Reading the Interface of a Minibinder for a Flavobacterium Protein

The target is the N-terminal binding domain-containing protein from Flavobacterium, possibly just one domain of it: MKTRFLSTLFTMLSFLIISCSSDQNDGGGAIGGGGDPIKLSNKKVTFSSEANSVTITSQSKWWKISDIRINDERFGFNSEIAAQQSFVLQYNEFKIERKEGTTIIININKNTTNQDRNLIVTLQEGNYYDNINIIQSK

The starting design is an 89-residue minibinder: QKYYYIFLVFKVGGKGSKSTILELKFDSEEEAELVLKYINEDEDGQALYNKLRSKIEAAGGKLSPEEEQKIADEFKKEFLAFVEKKEAQ

Here is the predicted structure of the unmutated complex.
Amino acid sequence: MKTRFLSTLFTMLSFLIISCSSDQNDGGGAIGGGGDPIKLSNKKVTFSSEANSVTITSQSKWWKISDIRINDERFGFNSEIAAQQSFVLQYNEFKIERKEGTTIIININKNTTNQDRNLIVTLQEGNYYDNINIIQSK
Amino acid sequence: QKYYYIFLVFKVGGKGSKSTILELKFDSEEEAELVLKYINEDEDGQALYNKLRSKIEAAGGKLSPEEEQKIADEFKKEFLAFVEKKEAQ
């Protein structure tokens, strides 16, 4: 039964995307000057070791999450869920919430490790990729 | 009918090798948000969540989809009862 697979509001959109921004090396290979369909309000956030949160907006609702990592460690997710316009992904270390397609709320718990944590959430729309980087001090 | 989903994601079998994902389905956004609030902000809610995590981790990724859903349903039922009790105080 497909009760776990709600209607996917997303269609895969293929874009020919070329980027020339100063952030181009952080974007995972996206290319295109005026071709950024996502237009994140913020891509890099720095926190102390304390628990914290950030709200980020996009101008597109047609992206999906394609990767989630802290440093070099990947975190699993269901790809069909990550394409929905509203969801909550709750992990032990952090939470990612998407509301109404364009609002992304990320909470990260206090860093009790002896290492800085770089939470990287990769978004994909068609062939365009972008990252949200949350750097949390030890 | 519109449903609200919380996906609880647990690493099993050590770091990064495998994840167990439990789906919690709610009829209302308010109910789902209360569950998230108590999981993240309430000491007793956190204890229930951590008990679930220990159970899932002990299973080591060996649960069938049917067993996963049964555990998710039982947790949801237990947690909502806990939330109801807390809200009545």

The binder's first strand lies along a target strand, with F7 and V9 making backbone hydrogen bonds to the stretch from target V88 to Q90. Binder K11 forms a salt bridge with target E73, and I21 on the second strand rests against target F77 and N78. From the binder's first helix, L36 and N40 reach target V88 and Q90, while Y49 and R53 on its second helix meet target N92.

All structures and binding changes here come from a model's predictions, not from measurement. Each variant mutates the binder and is compared with the parent, the best design so far.

1. What does Y49A do in the second helix? The variant ranks worse, and the model cannot place it reliably. Alanine has neither the reach nor the hydroxyl to replace tyrosine's hydrogen bond with target N92, which probably accounts for the loss.

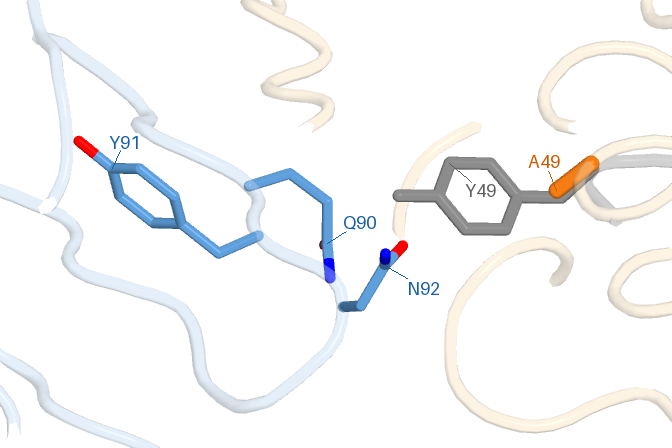
Y49A laid onto the parent's pose near target Q90, Y91 and N92, with the old side chain gray, the new one orange and target residues blue. Throughout, dashed lines are the polar contacts of just the one model drawn; the description keeps to bonds found in a majority of the models.

2. How does I6F fare on the first strand? It is predicted to bind worse. Binder I6 only grazes target V88, and the variant has no dependable pose. The contacts explain little, though a bulky ring might disturb the strand's own packing.

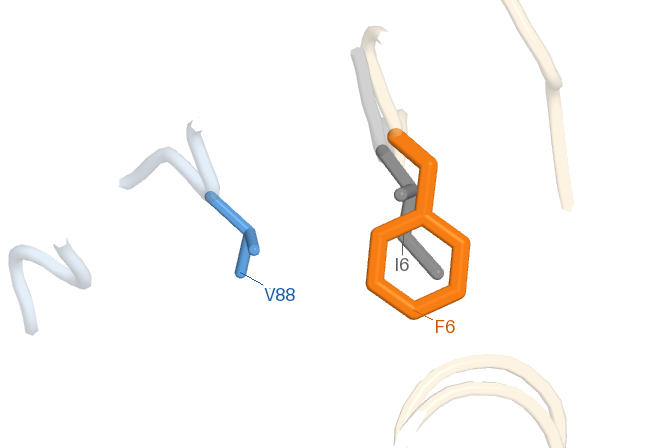
I6F laid onto the parent's pose, beside target V88.

3. What follows from K11N, further along that strand? Predicted affinity increases, and this variant becomes the parent. Asparagine trades lysine's salt bridge with target E73 for a hydrogen bond and still leans on target F75. Binder V9 and S19 gain contacts with target G76, while binder E33 loses both a salt bridge to target K99 and an unfavorable approach to target E97. A short, neutral amide may let the target loop settle closer.

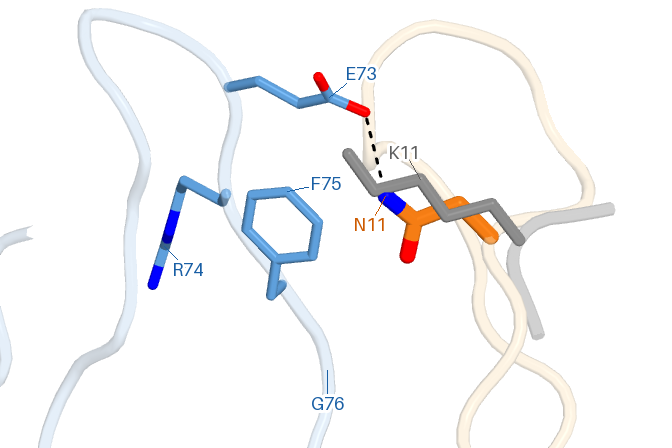
K11N with target E73, R74, F75 and G76.

4. What about K15E in a loop, together with S19M on the second strand? The modelled interaction gets much weaker, and the pose becomes uncertain. Binder K15 sat lightly against target E73 and R74, so glutamate could be repelled by the former. Methionine also lacks the hydroxyl of S19, which hydrogen-bonded to the backbone of target G76. Either mutation could be responsible.

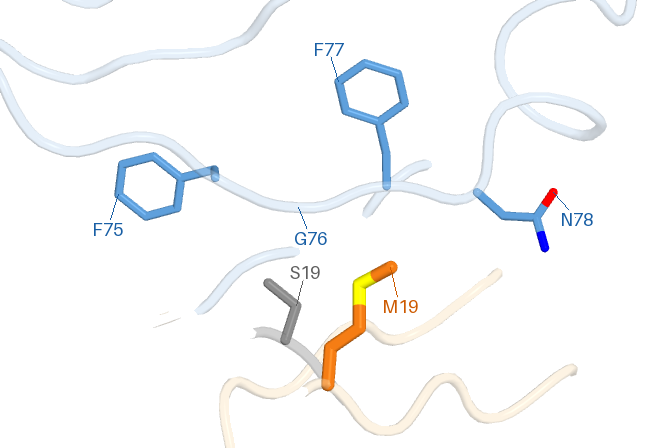
S19M with target F75, G76, F77 and N78.

5. Where does R53H, in the second helix, leave the design? It ranks far worse, with no trustworthy placement. The long, flexible arginine lay against target N92, and a shorter, stiffer histidine may be unable to span that distance.

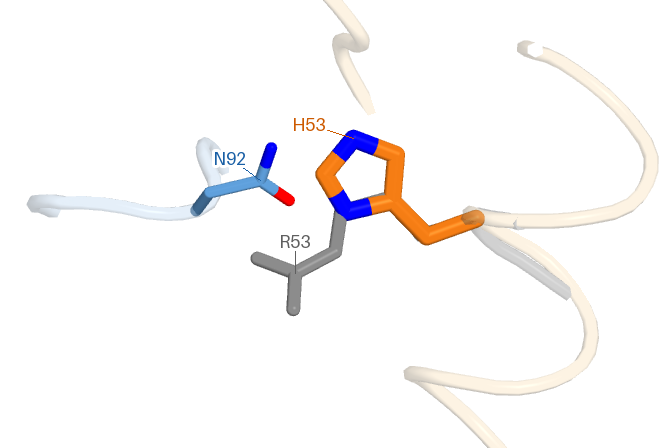
R53H laid onto the parent's pose, near target N92.

6. How do S17L and I21T work out on the second strand? This variant is expected to be a stronger binder, and both mutations are carried forward. Position 17 has no lasting target contact before or after, and T21 gives up isoleucine's packing on target F77 and N78. Binder V9 and S19 lose touch with target G76, while L36 gains target K95. The contacts do not clearly explain the gain, and neither mutation can be credited alone.

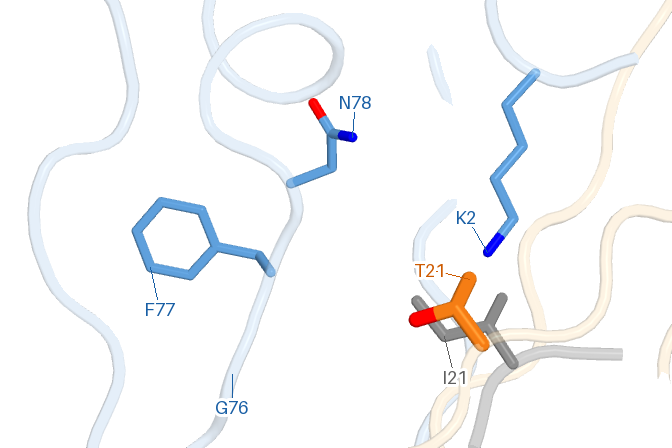
I21T with target K2, G76, F77 and N78.

7. What happens with F7V and K25Q, one on each strand? Predicted affinity decreases sharply, and no clear pose emerges. Binder F7 packed against target I81 from within the paired strand, whereas K25 had no regular partner on the target. Losing the ring is the likelier cause, although the pairing leaves that open.

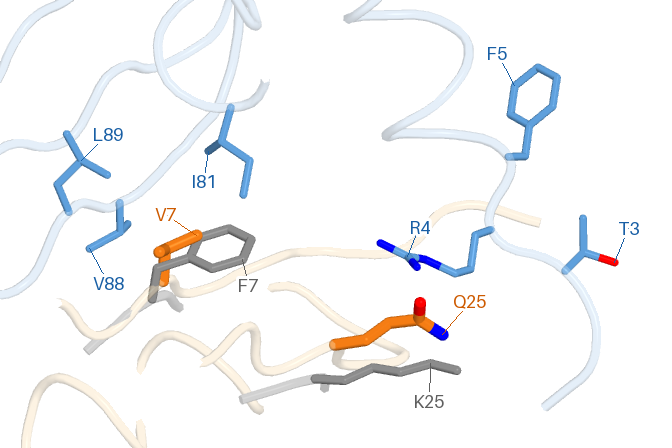
F7V and K25Q with target T3, R4, F5, I81, V88 and L89.

8. And V9F on the first strand, with E33K in the first helix? The variant is predicted to bind far worse, and its position on the target is unresolved. Binder E33 was again near the like-charged target E97, so lysine might seem helpful. But V9 bonded to the backbone of target Q90 and nestled against target Y91, where phenylalanine may be too large. The two effects cannot be separated here.

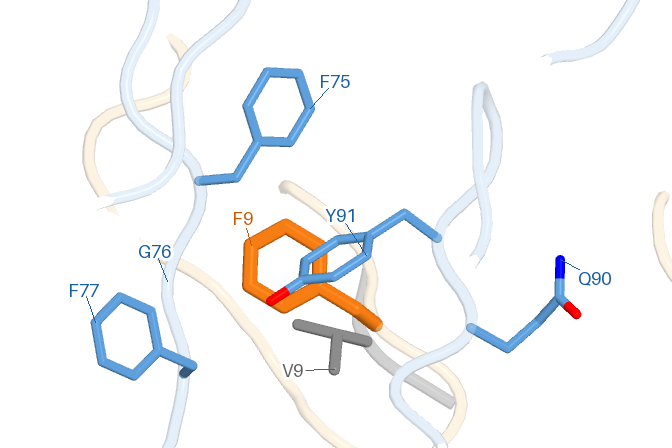
V9F laid onto the parent's pose, with target F75, G76, F77, Q90 and Y91.

9. What does L36F bring to the first helix? A much weaker modelled interaction, without a settled pose. Leucine fitted against target V88 and K95. Phenylalanine is also hydrophobic, but its broad, rigid ring probably suits that space poorly.

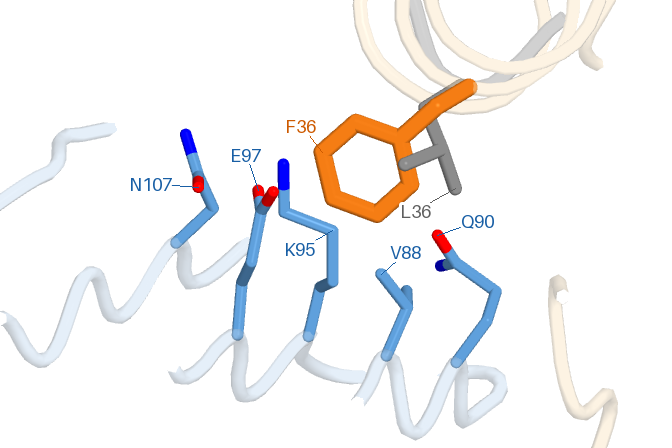
L36F laid onto the parent's pose, with target V88, Q90, K95, E97 and N107.

10. How does F10V turn out on the first strand? It ranks far worse, and the model is unsure where it sits. Binder F10 only brushed target N92, hardly enough to explain the drop. The ring may instead support the binder's own fold.

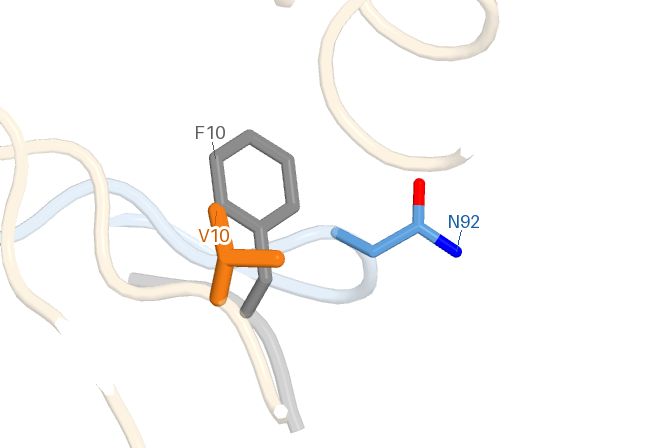
F10V laid near target N92.

11. What comes of L8F and E23D, one on each strand? The variant is expected to be a much weaker binder and has no reliable pose. Binder L8 rested on target Q90, while E23 made no persistent target contact. A ring could crowd the interface, or aspartate, a poor strand former, could unsettle the sheet.

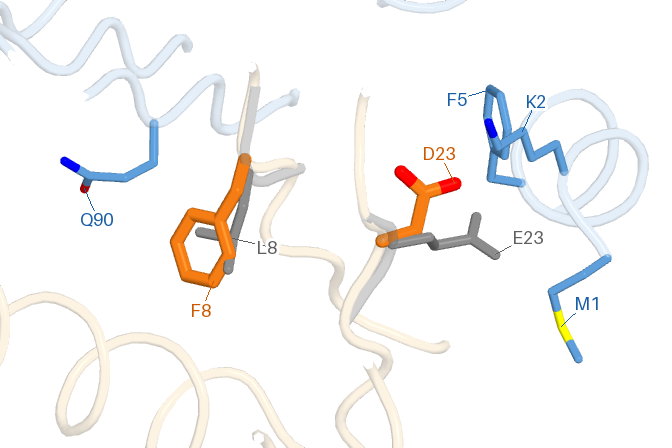
L8F and E23D laid onto the parent's pose, with target M1, K2, F5 and Q90.

12. Back in the second helix, what does Y49R do? Predicted affinity decreases. Like tyrosine, arginine packs on target N92 and hydrogen-bonds to it, here through the target's backbone. However, the binder shifts: N11 and S19 pick up target G76, and L36 loses target K95. Tyrosine's rigid ring may hold the arrangement better than a flexible chain does.

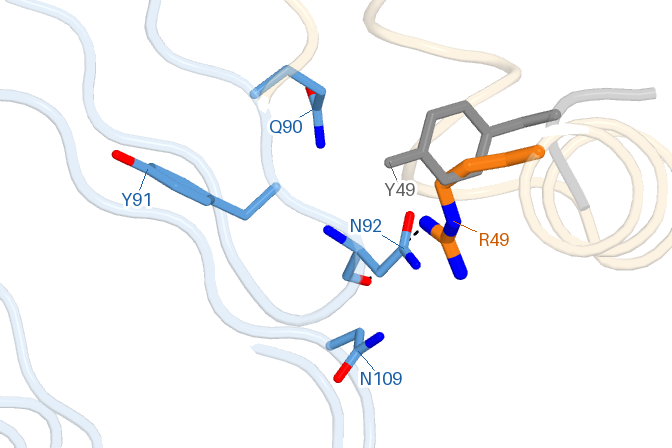
Y49R with target Q90, Y91, N92 and N109.

13. What is the effect of F7Y on the first strand? The modelled interaction gets much stronger, making this variant the parent. Tyrosine keeps the packing on target I81 and the backbone hydrogen bonds to target V88 and Q90. The unchanged contacts do not explain the gain. Perhaps the hydroxyl suits a partly exposed edge while the ring preserves the fit.

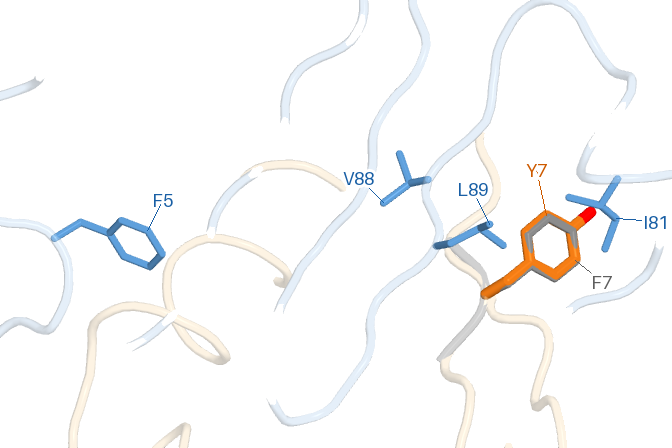
F7Y with target F5, I81, V88 and L89.

14. How does Y7M compare? It is predicted to bind far worse, and the pose is no longer well defined. Methionine is hydrophobic but lacks the flat face that tyrosine presented to target I81, suggesting that shape matters here.

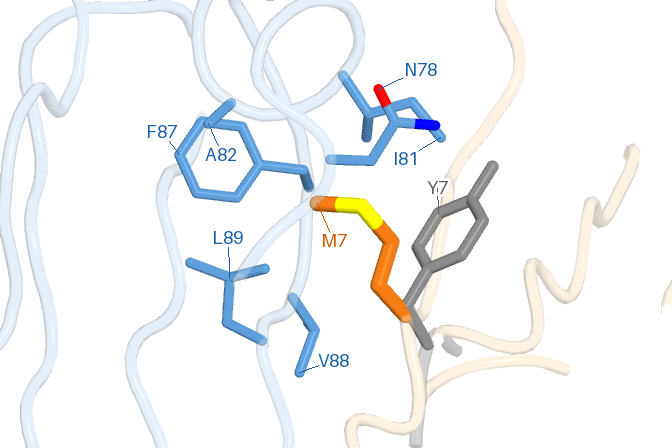
Y7M with target N78, I81, A82, F87, V88 and L89.

15. What about V9T on the first strand, with Y49I in the second helix? The pair ranks far worse and cannot be placed with confidence. Threonine resembles valine in shape but brings a polar group to the contact with target Y91. Isoleucine cannot reproduce tyrosine's hydrogen bond to the backbone of target N92. Both could contribute.

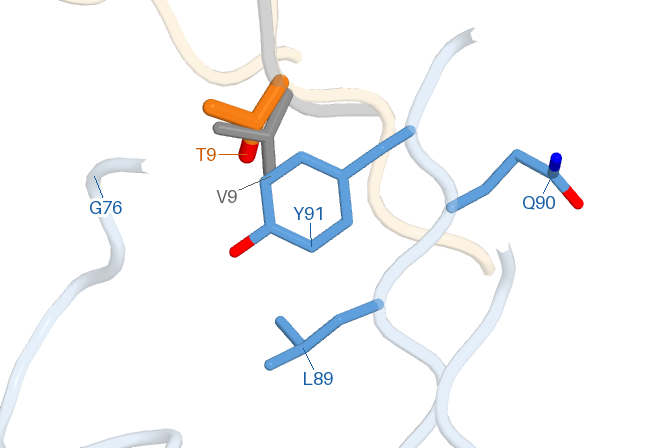
V9T laid onto the parent's pose, with target G76, L89, Q90 and Y91.

16. Where does Y7R lead? Predicted affinity falls steeply, and the placement is doubtful. A charged, flexible side chain replaces the ring beside hydrophobic target I81. Together with the methionine and valine variants, this points to a preference for an aromatic residue.

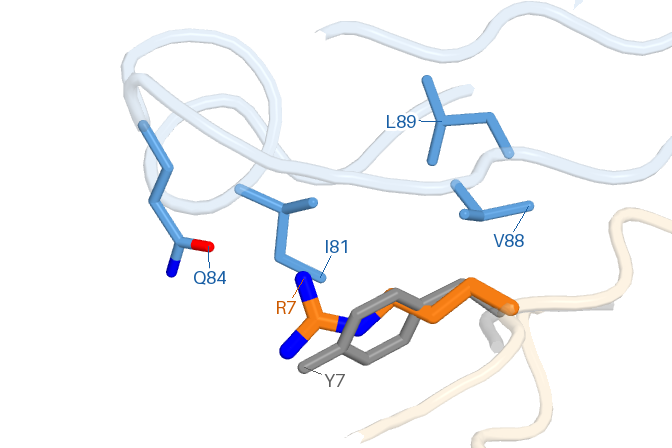
Y7R laid onto the parent's pose, with target I81, Q84, V88 and L89.

17. What does Y5L change, early in the first strand? The variant is expected to be a weaker binder. Both side chains only skim target V88, but binder E33 now comes near target E97. That repulsion may contribute, though the direct contacts reveal no cause.

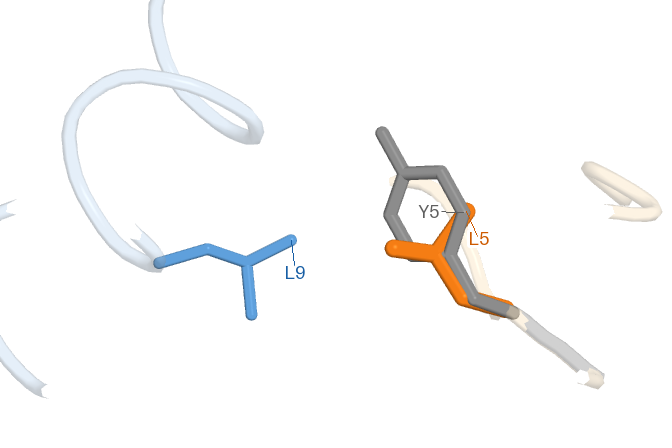
Y5L near target L9, with the parent laid onto the variant's pose.

18. How do E41D in the first helix and Y49I in the second fare? The modelled interaction gets much weaker. Position 41 stays clear of lasting target contacts, while I49 loses tyrosine's packing and hydrogen bond at target N92. That loss is the more likely cause, given the other variants at position 49, but E41D is never tested alone.

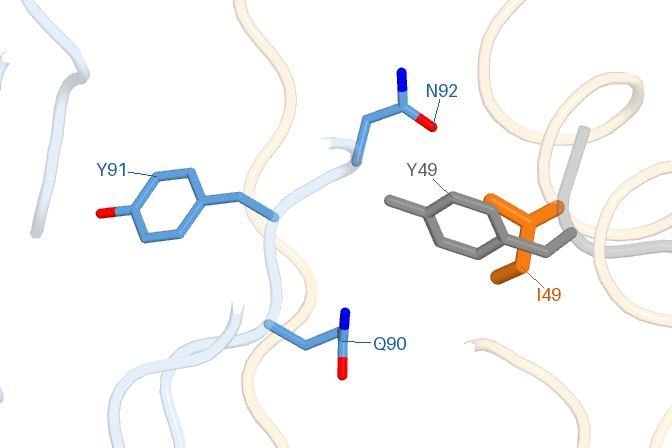
Y49I with target Q90, Y91 and N92.

19. What results from V9L on the first strand? It ranks far worse, with no convincing pose. Valine paired with the backbone of target Q90 and packed on target Y91. Leucine is longer and favors strands less, so this site probably needs valine's compact, nonpolar shape, consistent with the phenylalanine and threonine variants.

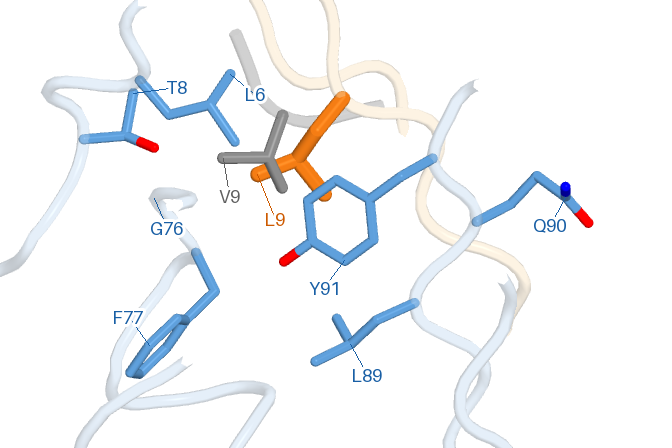
V9L with target L6, T8, G76, F77, L89, Q90 and Y91.

The best design is variant 13, which carries F7Y, K11N, S17L and I21T. It ranks far better than the start, and its predicted interface is confident: QKYYYIYLVFNVGGKGLKSTTLELKFDSEEEAELVLKYINEDEDGQALYNKLRSKIEAAGGKLSPEEEQKIADEFKKEFLAFVEKKEAQ

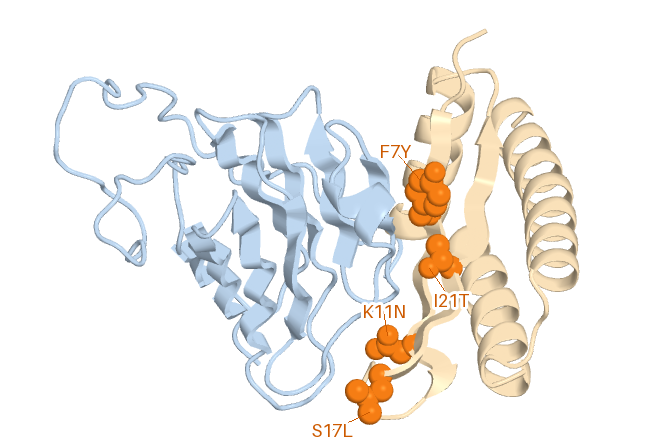
The final complex, with the target pale blue, the binder pale orange and the side chains that differ from the start as orange spheres.

The predictions favor a binder that pairs a strand with the target's backbone at V88 and Q90. On that strand, they favor an aromatic residue at position 7, preferably tyrosine, against target I81, and valine at 9 against target Y91. At 11, neutral asparagine is preferred to lysine, hydrogen-bonding to target E73 and the backbone of target R74, which binder K15 also meets.

Around this strand, binder L8, I39 and N40 surround target Q90, and leucine at 36 fits target V88 and K95. Target N92 is best served by binder Y49 and R53, both long enough to pack and hydrogen-bond. The predictions argue against extra bulk at 9 or 36, and possibly 8, against losing the rings at 7 or 49, and against shortening 53. They also favor keeping binder Y5, I6 and F10, even though these scarcely touch the target.